# Designing a minibinder for an Acinetobacter Tlde1 domain

The target, from an Acinetobacter Tlde1 domain-containing protein: MIIKDAQTKEVITIRNVFTGGGADASGKVDFYGNALPKGSYYITENPRADGDQSWYGLLAIDEKIDDSHHIGAGFYRSGFRLHPGTISEGCVTVNKNALGGKNEWNKLDKFLKKAKTSEIEYEDKWYRRNKQLKLYGILVVK

The starting minibinder, 66 residues long: MSDSYDFQVEYEDGKLRALFPKNTSPRIKALFIRRVKEAYKAGPVIYAHIADDDDEEYEVYEVDLN

Backbone model:
Amino acid sequence: MIIKDAQTKEVITIRNVFTGGGADASGKVDFYGNALPKGSYYITENPRADGDQSWYGLLAIDEKIDDSHHIGAGFYRSGFRLHPGTISEGCVTVNKNALGGKNEWNKLDKFLKKAKTSEIEYEDKWYRRNKQLKLYGILVVK
Amino acid sequence: MSDSYDFQVEYEDGKLRALFPKNTSPRIKALFIRRVKEAYKAGPVIYAHIADDDDEEYEVYEVDLN
Repeated sequence: MIIKDAQTKEVITIRNVFTGGGADASGKVDFYGNALPKGSYYITENPRADGDQSWYGLLAIDEKIDDSHHIGAGFYRSGFRLHPGTISEGCVTVNKNALGGKNEWNKLDKFLKKAKTSEIEYEDKWYRRNKQLKLYGILVVK
Repeated sequence: MSDSYDFQVEYEDGKLRALFPKNTSPRIKALFIRRVKEAYKAGPVIYAHIADDDDEEYEVYEVDLN
């Protein structure tokens, strides 16, 4: 994963990133075919207050910004995050079992935390509409 | 509930490009360009890419950052 800061012009590479799979104890990833769909996503603070606040939200850029991703025919997926771990059901995951995996997450986290942030309007379908979330940037799945 | 759109963003050499699948309506293109432009102007923009080789054809638009 290549990350660019448009203001500082800094470019870094985060290794050992996967989506839709599971990592074994050796750090080898088996892919499940449930990767995060192609498109663009806001990188936000976790929109769930009861969730792990060290994880980041990945909210699809579309007509409404919420914690869901509709994939057609009434089928949808929700709760996409950017996080360290070994299992992804569509999250963008930094493989903590890979060589240097813990350091790769810390590198990513520090890069995002020092970036200038803004806020986006977020639609909370259950309790609060038009909530504000901290915005870090955009993640593109090609 | 969000609709799924295969929209791409490229940031290269100080230029921001929006990429759309063929047959994307003008209204949806305008919406996505506005969202990306607003995110860029509101603060520092981190552009993270999960790189893949993609043979899909896109319509490419340069986003006016001024």

In the starting model, the binder's third strand, around residues 46–50, pairs with target strands on either side, at I2–K4 and I138–K142. The binder's helix lies near target I61–I65, and its N-terminal loop passes target K38, S40 and D62.

All structures and binding outcomes here come from computation, not measurement. Each trial changes the binder in the best design so far and is compared with that design.

## Trial 1: M1L + L31I

Good or bad for binding: M1L + L31I?

Prediction: Neither good nor bad. Binder M1 only grazes target H70, and leucine finds no lasting partner. In the helix, I31 meets target E63 as L31 did. These similar hydrophobic side chains seem interchangeable here, and the starting design stays.

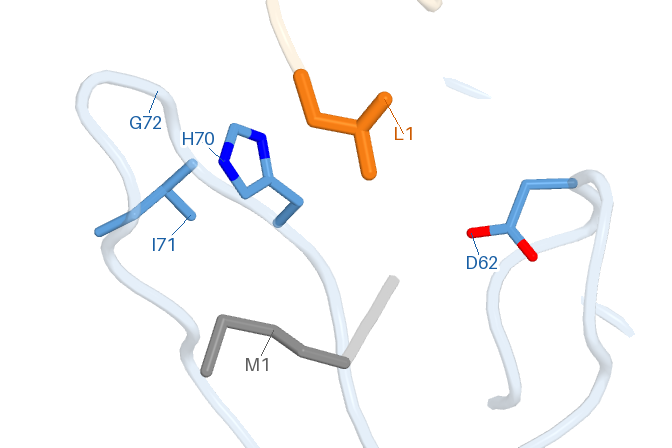
M1L near target D62 and H70–G72, with the old binder laid onto the new pose, the old side chain gray, the new one orange and target residues blue. Here and below, any dashes link polar atoms that lie close in one sampled model; the text follows the consensus of the predictions, so the two can differ.

## Trial 2: Y11L + F32Y

Is the Y11L + F32Y variant an upgrade or a downgrade?

Prediction: A downgrade, so it is dropped. Binder position 11 keeps its backbone hydrogen bond to target K4. In the helix, Y32 hydrogen-bonds to the backbone of target I61 but leaves S40, which F32 touched. Binder E12 also loses its salt bridge to target K4. An added hydrogen bond need not repay what is disturbed around it.

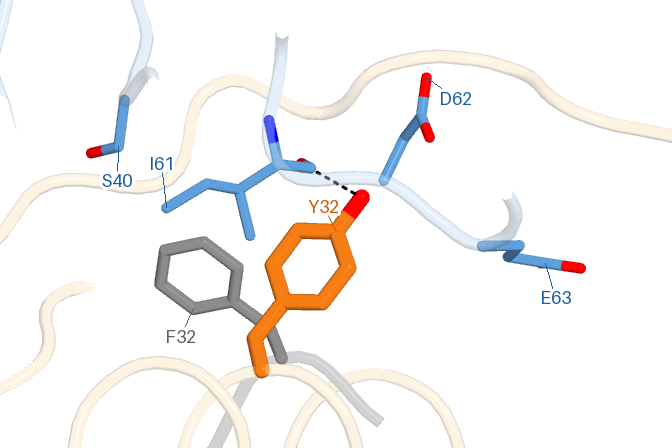
F32Y with target S40 and I61–E63.

## Trial 3: I28V + L31I

Should we expect I28V + L31I to leave binding intact, or change it?

Prediction: Leave it intact. Both helix positions rested against target E63, and their replacements hardly reach it. That packing apparently contributes little, and the starting design remains in place.

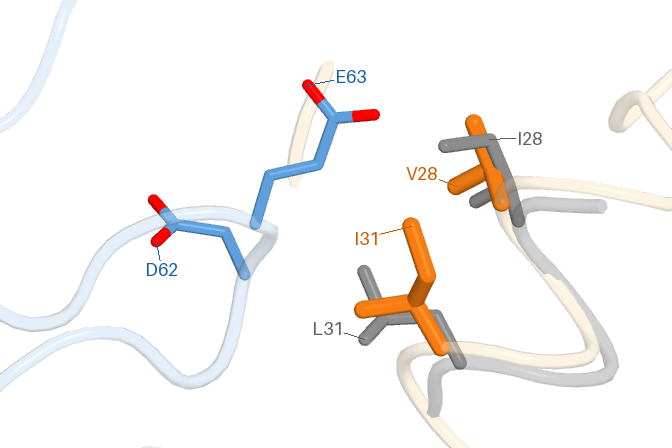
I28V and L31I beside target D62 and E63.

## Trial 4: F7H + Y11F

Good or bad for binding: F7H + Y11F?

Prediction: Neither, and the changes are not kept. Binder H7 retains part of the backbone hydrogen bonding to target S40. Binder F11 meets target K4 and A6 just as tyrosine did, suggesting that the hydroxyl is dispensable.

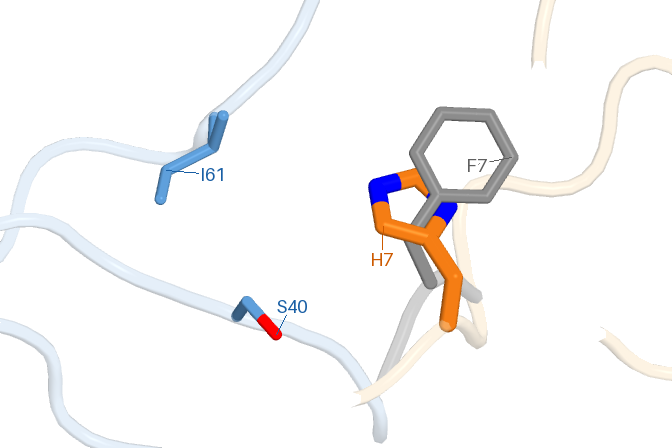
F7H near target S40 and I61.

## Trial 5: S4L + Q8E

For binding, does S4L + Q8E make an upgrade or a downgrade?

Prediction: A large downgrade, and it is discarded. Binder S4 only brushed target H69 and H70, while binder Q8 lay against target V140 and K142 and hydrogen-bonded to the V141 backbone. Glutamate cannot donate that bond as glutamine can, which may matter. The variant has no reliable pose, however, so the cause stays open.

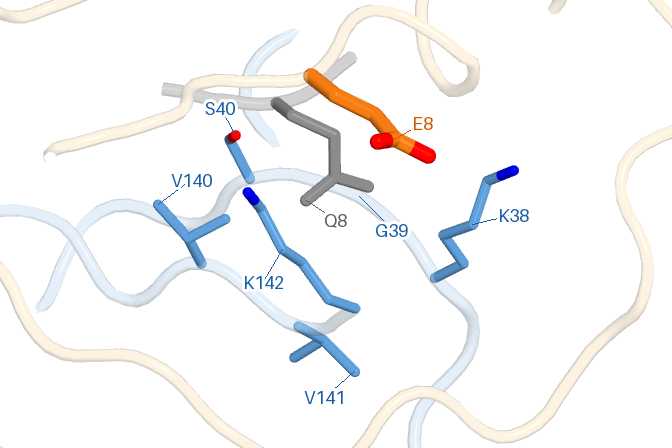
Q8E with target K38–S40 and V140–K142.

## Trial 6: S2H + G43W

Should we expect S2H + G43W to preserve binding, or alter it?

Prediction: Alter it, for the worse, so neither change stays. Binder S2 hydrogen-bonded to target D62, and binder G43 sat at the fringe of target K116 and S118. Tryptophan may crowd a loop that suits glycine, but the variant's placement is too uncertain to tell.

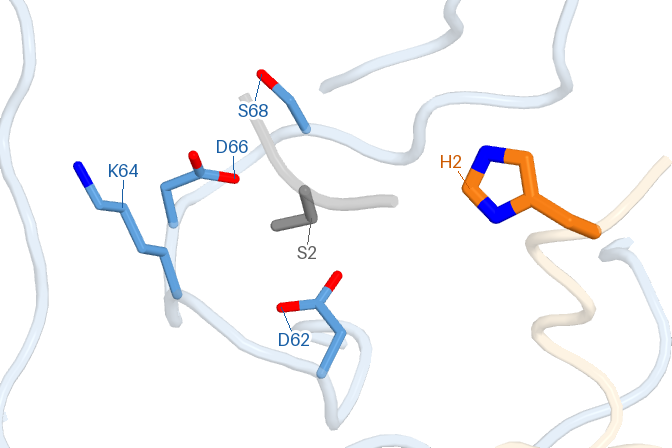
S2H near target D62, K64, D66 and S68, with the variant laid onto the earlier design's pose.

## Trial 7: F32I + A48V

Good or bad for binding: F32I + A48V?

Prediction: Bad, and the pair is set aside. Binder F32 covered target S40 and I61, while binder A48, in the paired strand, nestled against target M1, I3 and L139. Isoleucine may cover less and valine may need too much room, though no dependable pose shows either.

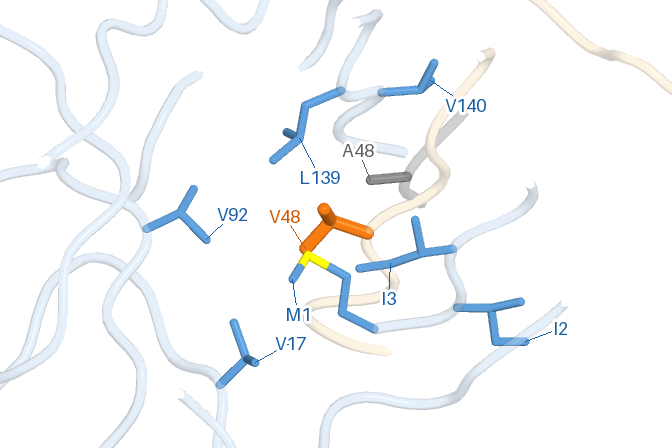
A48V among target M1–I3, V17, V92, L139 and V140, with the variant laid onto the earlier design's pose.

## Trial 8: S4F + V45N

Is S4F + V45N an upgrade or a downgrade?

Prediction: An upgrade, and it becomes the best design so far. Where binder S4 hardly met the target, F4 settles among target P37, Y41, H69, H70, I71 and F80, a largely ring-rich, nonpolar patch suited to phenylalanine. Binder N45 keeps valine's backbone bond to target A6 and adds packing there. The buried ring is a plausible source of the gain, but neither change is tested alone.

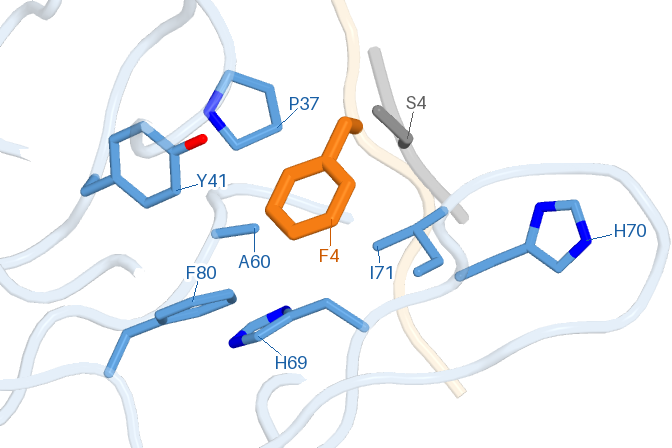
S4F with target P37, Y41, A60, H69–I71 and F80.

## Trial 9: E10L + I50L

Should we expect E10L + I50L to leave binding as it is, or change it?

Prediction: Change it, much for the worse, so it is dropped. Binder L10 cannot replace the salt bridge from E10 to target K142. Binder L50 touches more hydrophobic residues than isoleucine did, adding target M1 and L139, but loses its backbone bond to K142. Both changes loosen the hold on that lysine, which may explain the cost.

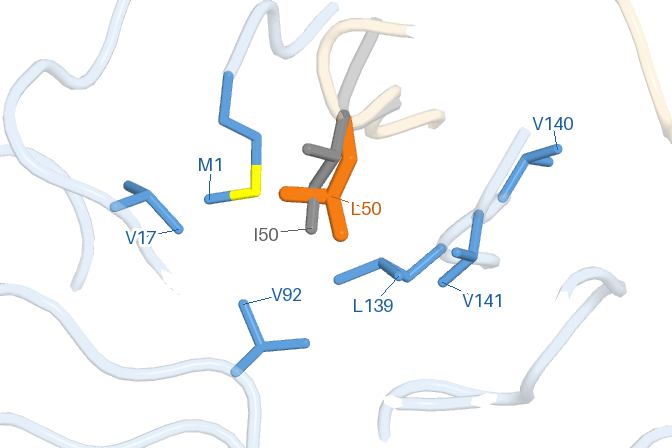
I50L among target M1, V17, V92 and L139–V141.

## Trial 10: F7N + H49L

Good or bad for binding: F7N + H49L?

Prediction: Good, and both changes carry forward. Binder N7 preserves the backbone bonds to target S40. Binder L49 stays paired with target I2 and lies against V140 and K142, where leucine may suit the valine and the lysine's hydrocarbon stem. Meanwhile, binder F4 now meets target D62 and E63, and binder Y5 reaches target K38. These contacts do not single out a cause.

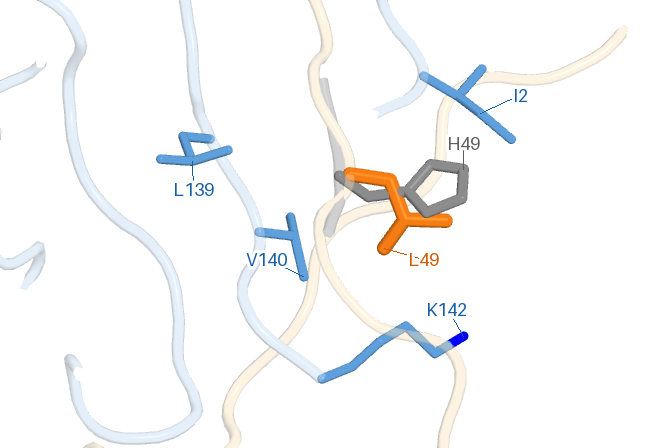
H49L beside target I2, L139, V140 and K142.

## Trial 11: F4S + D6T

For binding, is F4S + D6T an upgrade or a downgrade?

Prediction: A steep downgrade, and it is not kept. Serine at binder position 4 loses the ring's contact with target D62 and E63. Binder T6 still touches target K38 but lacks the backbone bond D6 made, and binder Y5 leaves K38 too. The loop seems to lose its hold on both sides.

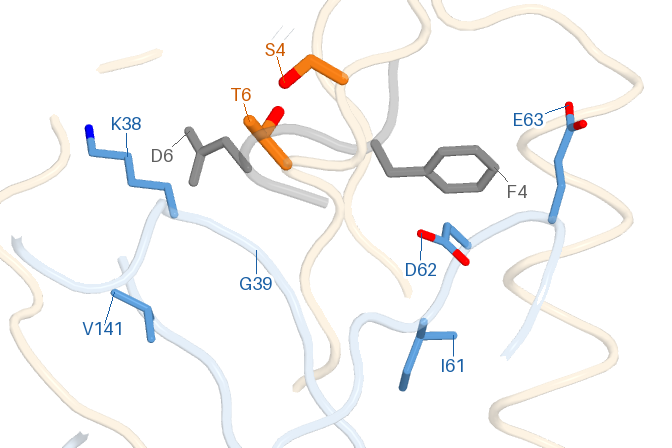
F4S and D6T with target K38, G39, I61–E63 and V141.

## Trial 12: A39M + Y47A

Should we expect binding to hold steady with A39M + Y47A, or to change?

Prediction: To change, greatly for the worse, so the pair is discarded. Binder A39 only skimmed target Y42, L135 and I138, while binder Y47 lay against target A6 and I138. Removing that ring could leave a gap, or methionine could be too long. With no trustworthy pose, both remain guesses.

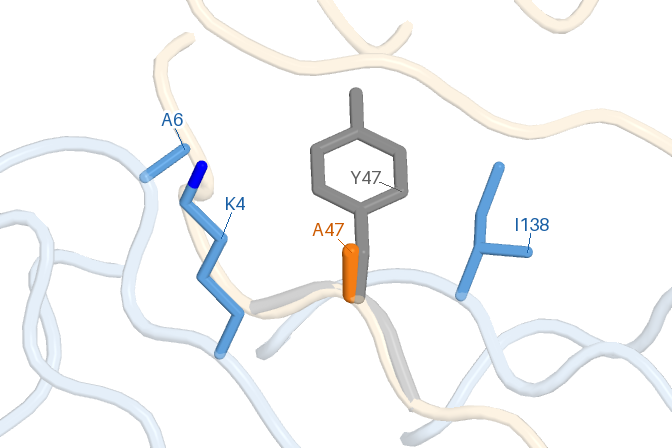
Y47A with target K4, A6 and I138.

## Trial 13: N7Q + D53N

Good or bad for binding: N7Q + D53N?

Prediction: Very bad, and neither change stays. Binder Q7 keeps the backbone bonds to target S40, but neutral N53 gives up the salt bridge from D53 to target K38. Binder Y5's packing and D6's backbone bond to K38 also vanish, so disruption around this lysine is a likely cause.

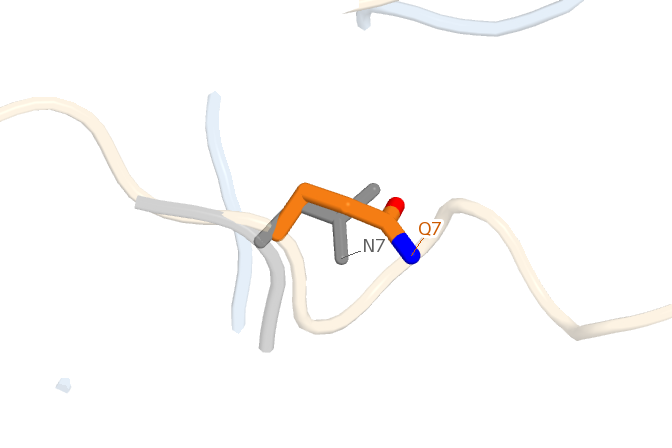
N7Q, with no target residue close enough to be drawn.

## Trial 14: F32N + D53N

Is the F32N + D53N variant an upgrade or a downgrade?

Prediction: A large downgrade, also dropped. The charge facing target K38 is removed again, and a small polar side chain replaces the binder ring that covered target S40 and I61. Either loss could matter, and the model cannot place the variant with confidence.

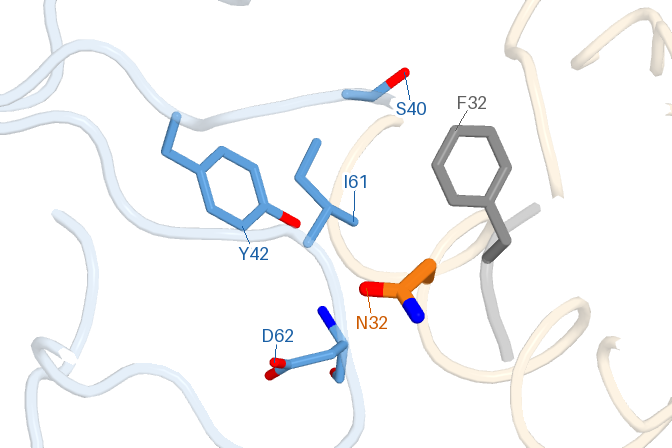
F32N near target S40, Y42, I61 and D62.

## Trial 15: A39V + P44A

Should we expect A39V + P44A to leave binding intact, or change it?

Prediction: Change it, for the better, giving a new best design so far. Binder V39 fits against target Y42, L135 and I138, a hydrophobic patch that alanine scarcely reached. Binder A44 keeps proline's contacts with target L135 and Y136 but leaves T117 and S118, while binder N45 gains a backbone bond to target Y136. Better filling and a less constrained loop may both contribute.

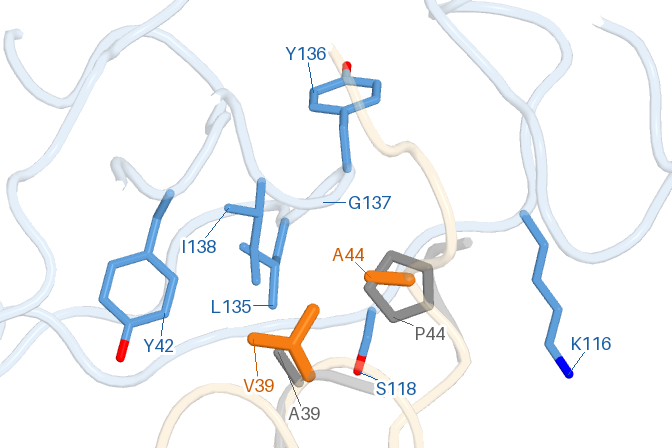
A39V and P44A with target Y42, K116, S118 and L135–I138.

## Trial 16: D6E + Q8V

Good or bad for binding: D6E + Q8V?

Prediction: Bad, so it is set aside. Binder E6 keeps the charge of D6 but loses its backbone bond and close contact with target K38, suggesting that charge alone is not enough. Binder V8 still touches target V140 and K142, although binder L49 and A51 no longer rest against K142.

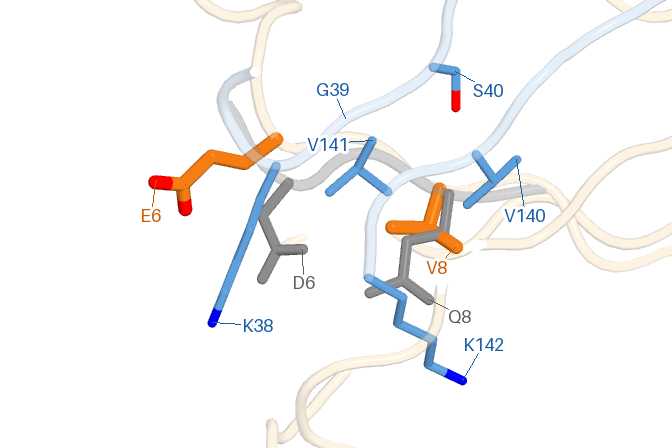
D6E and Q8V with target K38–S40 and V140–K142.

## Trial 17: M1F + A48Y

For binding, is M1F + A48Y an upgrade or a downgrade?

Prediction: A severe downgrade, and it is discarded. Binder F1 picks up target G72, where methionine had no stable contact. Binder Y48 leaves alanine's niche among target M1, I3 and L139 and trades backbone bonds with I138 and V140 for pairing with I2. Binder N45 now pairs with target I138, so the strand appears to slip out of register, perhaps because tyrosine cannot fit.

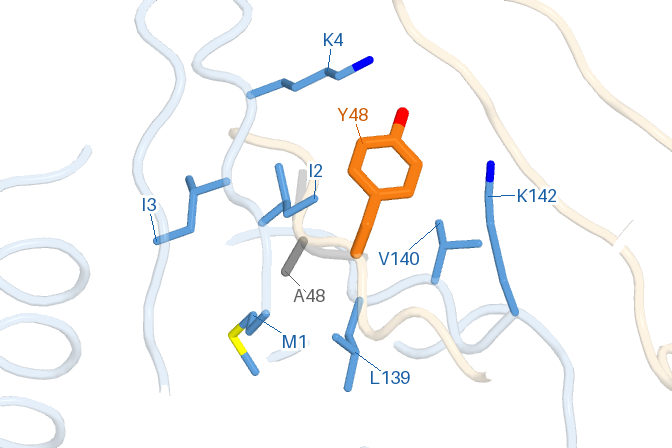
A48Y with target M1–K4, L139, V140 and K142.

## Trial 18: F4E + Y5W

Should we expect F4E + Y5W to preserve binding, or change it?

Prediction: Change it, much for the worse, so it is not kept. Binder E4 loses phenylalanine's contact with target I61–E63, an acidic stretch that may repel it. Binder W5 moves onto that stretch and leaves target K38, which also loses its backbone bond to binder D6 and its salt bridge to binder D54.

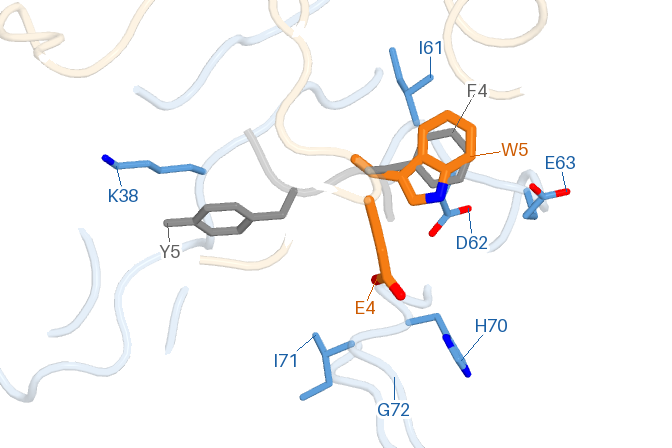
F4E and Y5W with target K38, I61–E63 and H70–G72.

## The final design

The best design overall comes from trial 15 and carries S4F + F7N + A39V + P44A + V45N + H49L. It has a confidently modelled interface and is predicted to bind far better than the start.

Its sequence: MSDFYDNQVEYEDGKLRALFPKNTSPRIKALFIRRVKEVYKAGANIYALIADDDDEEYEVYEVDLN

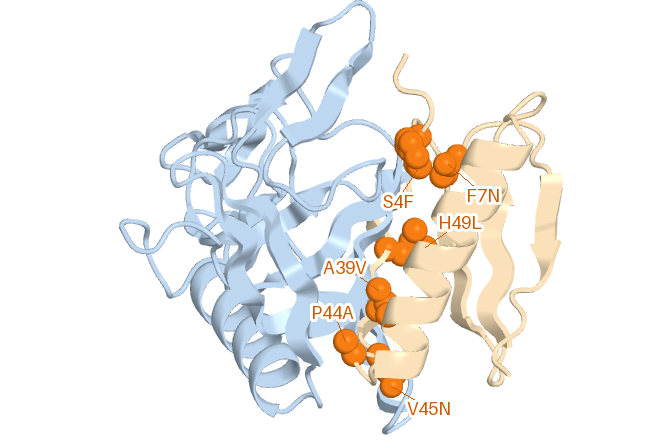
The whole final complex, with the target pale blue, the binder pale orange and side chains that differ from the start shown as orange spheres.

## What this target wants from a binder

Because the changes come in pairs, preferences at single positions are inferences. The predictions favor a binder strand held in register between target I2–A6 and Y136–K142. Along it, they favor hydrophobic I46 against target F111 and L112, aromatic Y47 over target A6 and I138, a small A48, and leucine and isoleucine at 49 and 50.

In the binder's helix, they favor F32 against target S40 and I61, and a compact hydrophobic residue such as V39 against target Y42, L135 and I138, accompanied by alanine at 44. In the N-terminal loop, they favor phenylalanine at 4, finally modelled against target I61–E63, with Y5 and D6 holding target K38. Acidic binder residues suit the target's lysines: E10 for K142, and D53 or D54 for K38.

The predictions argue against enlarging binder position 48, replacing the rings at 4, 32 or 47, and loosening the contacts around target K38 and K142. The conservative swaps tried at binder positions 1, 28 and 31 make little predicted difference.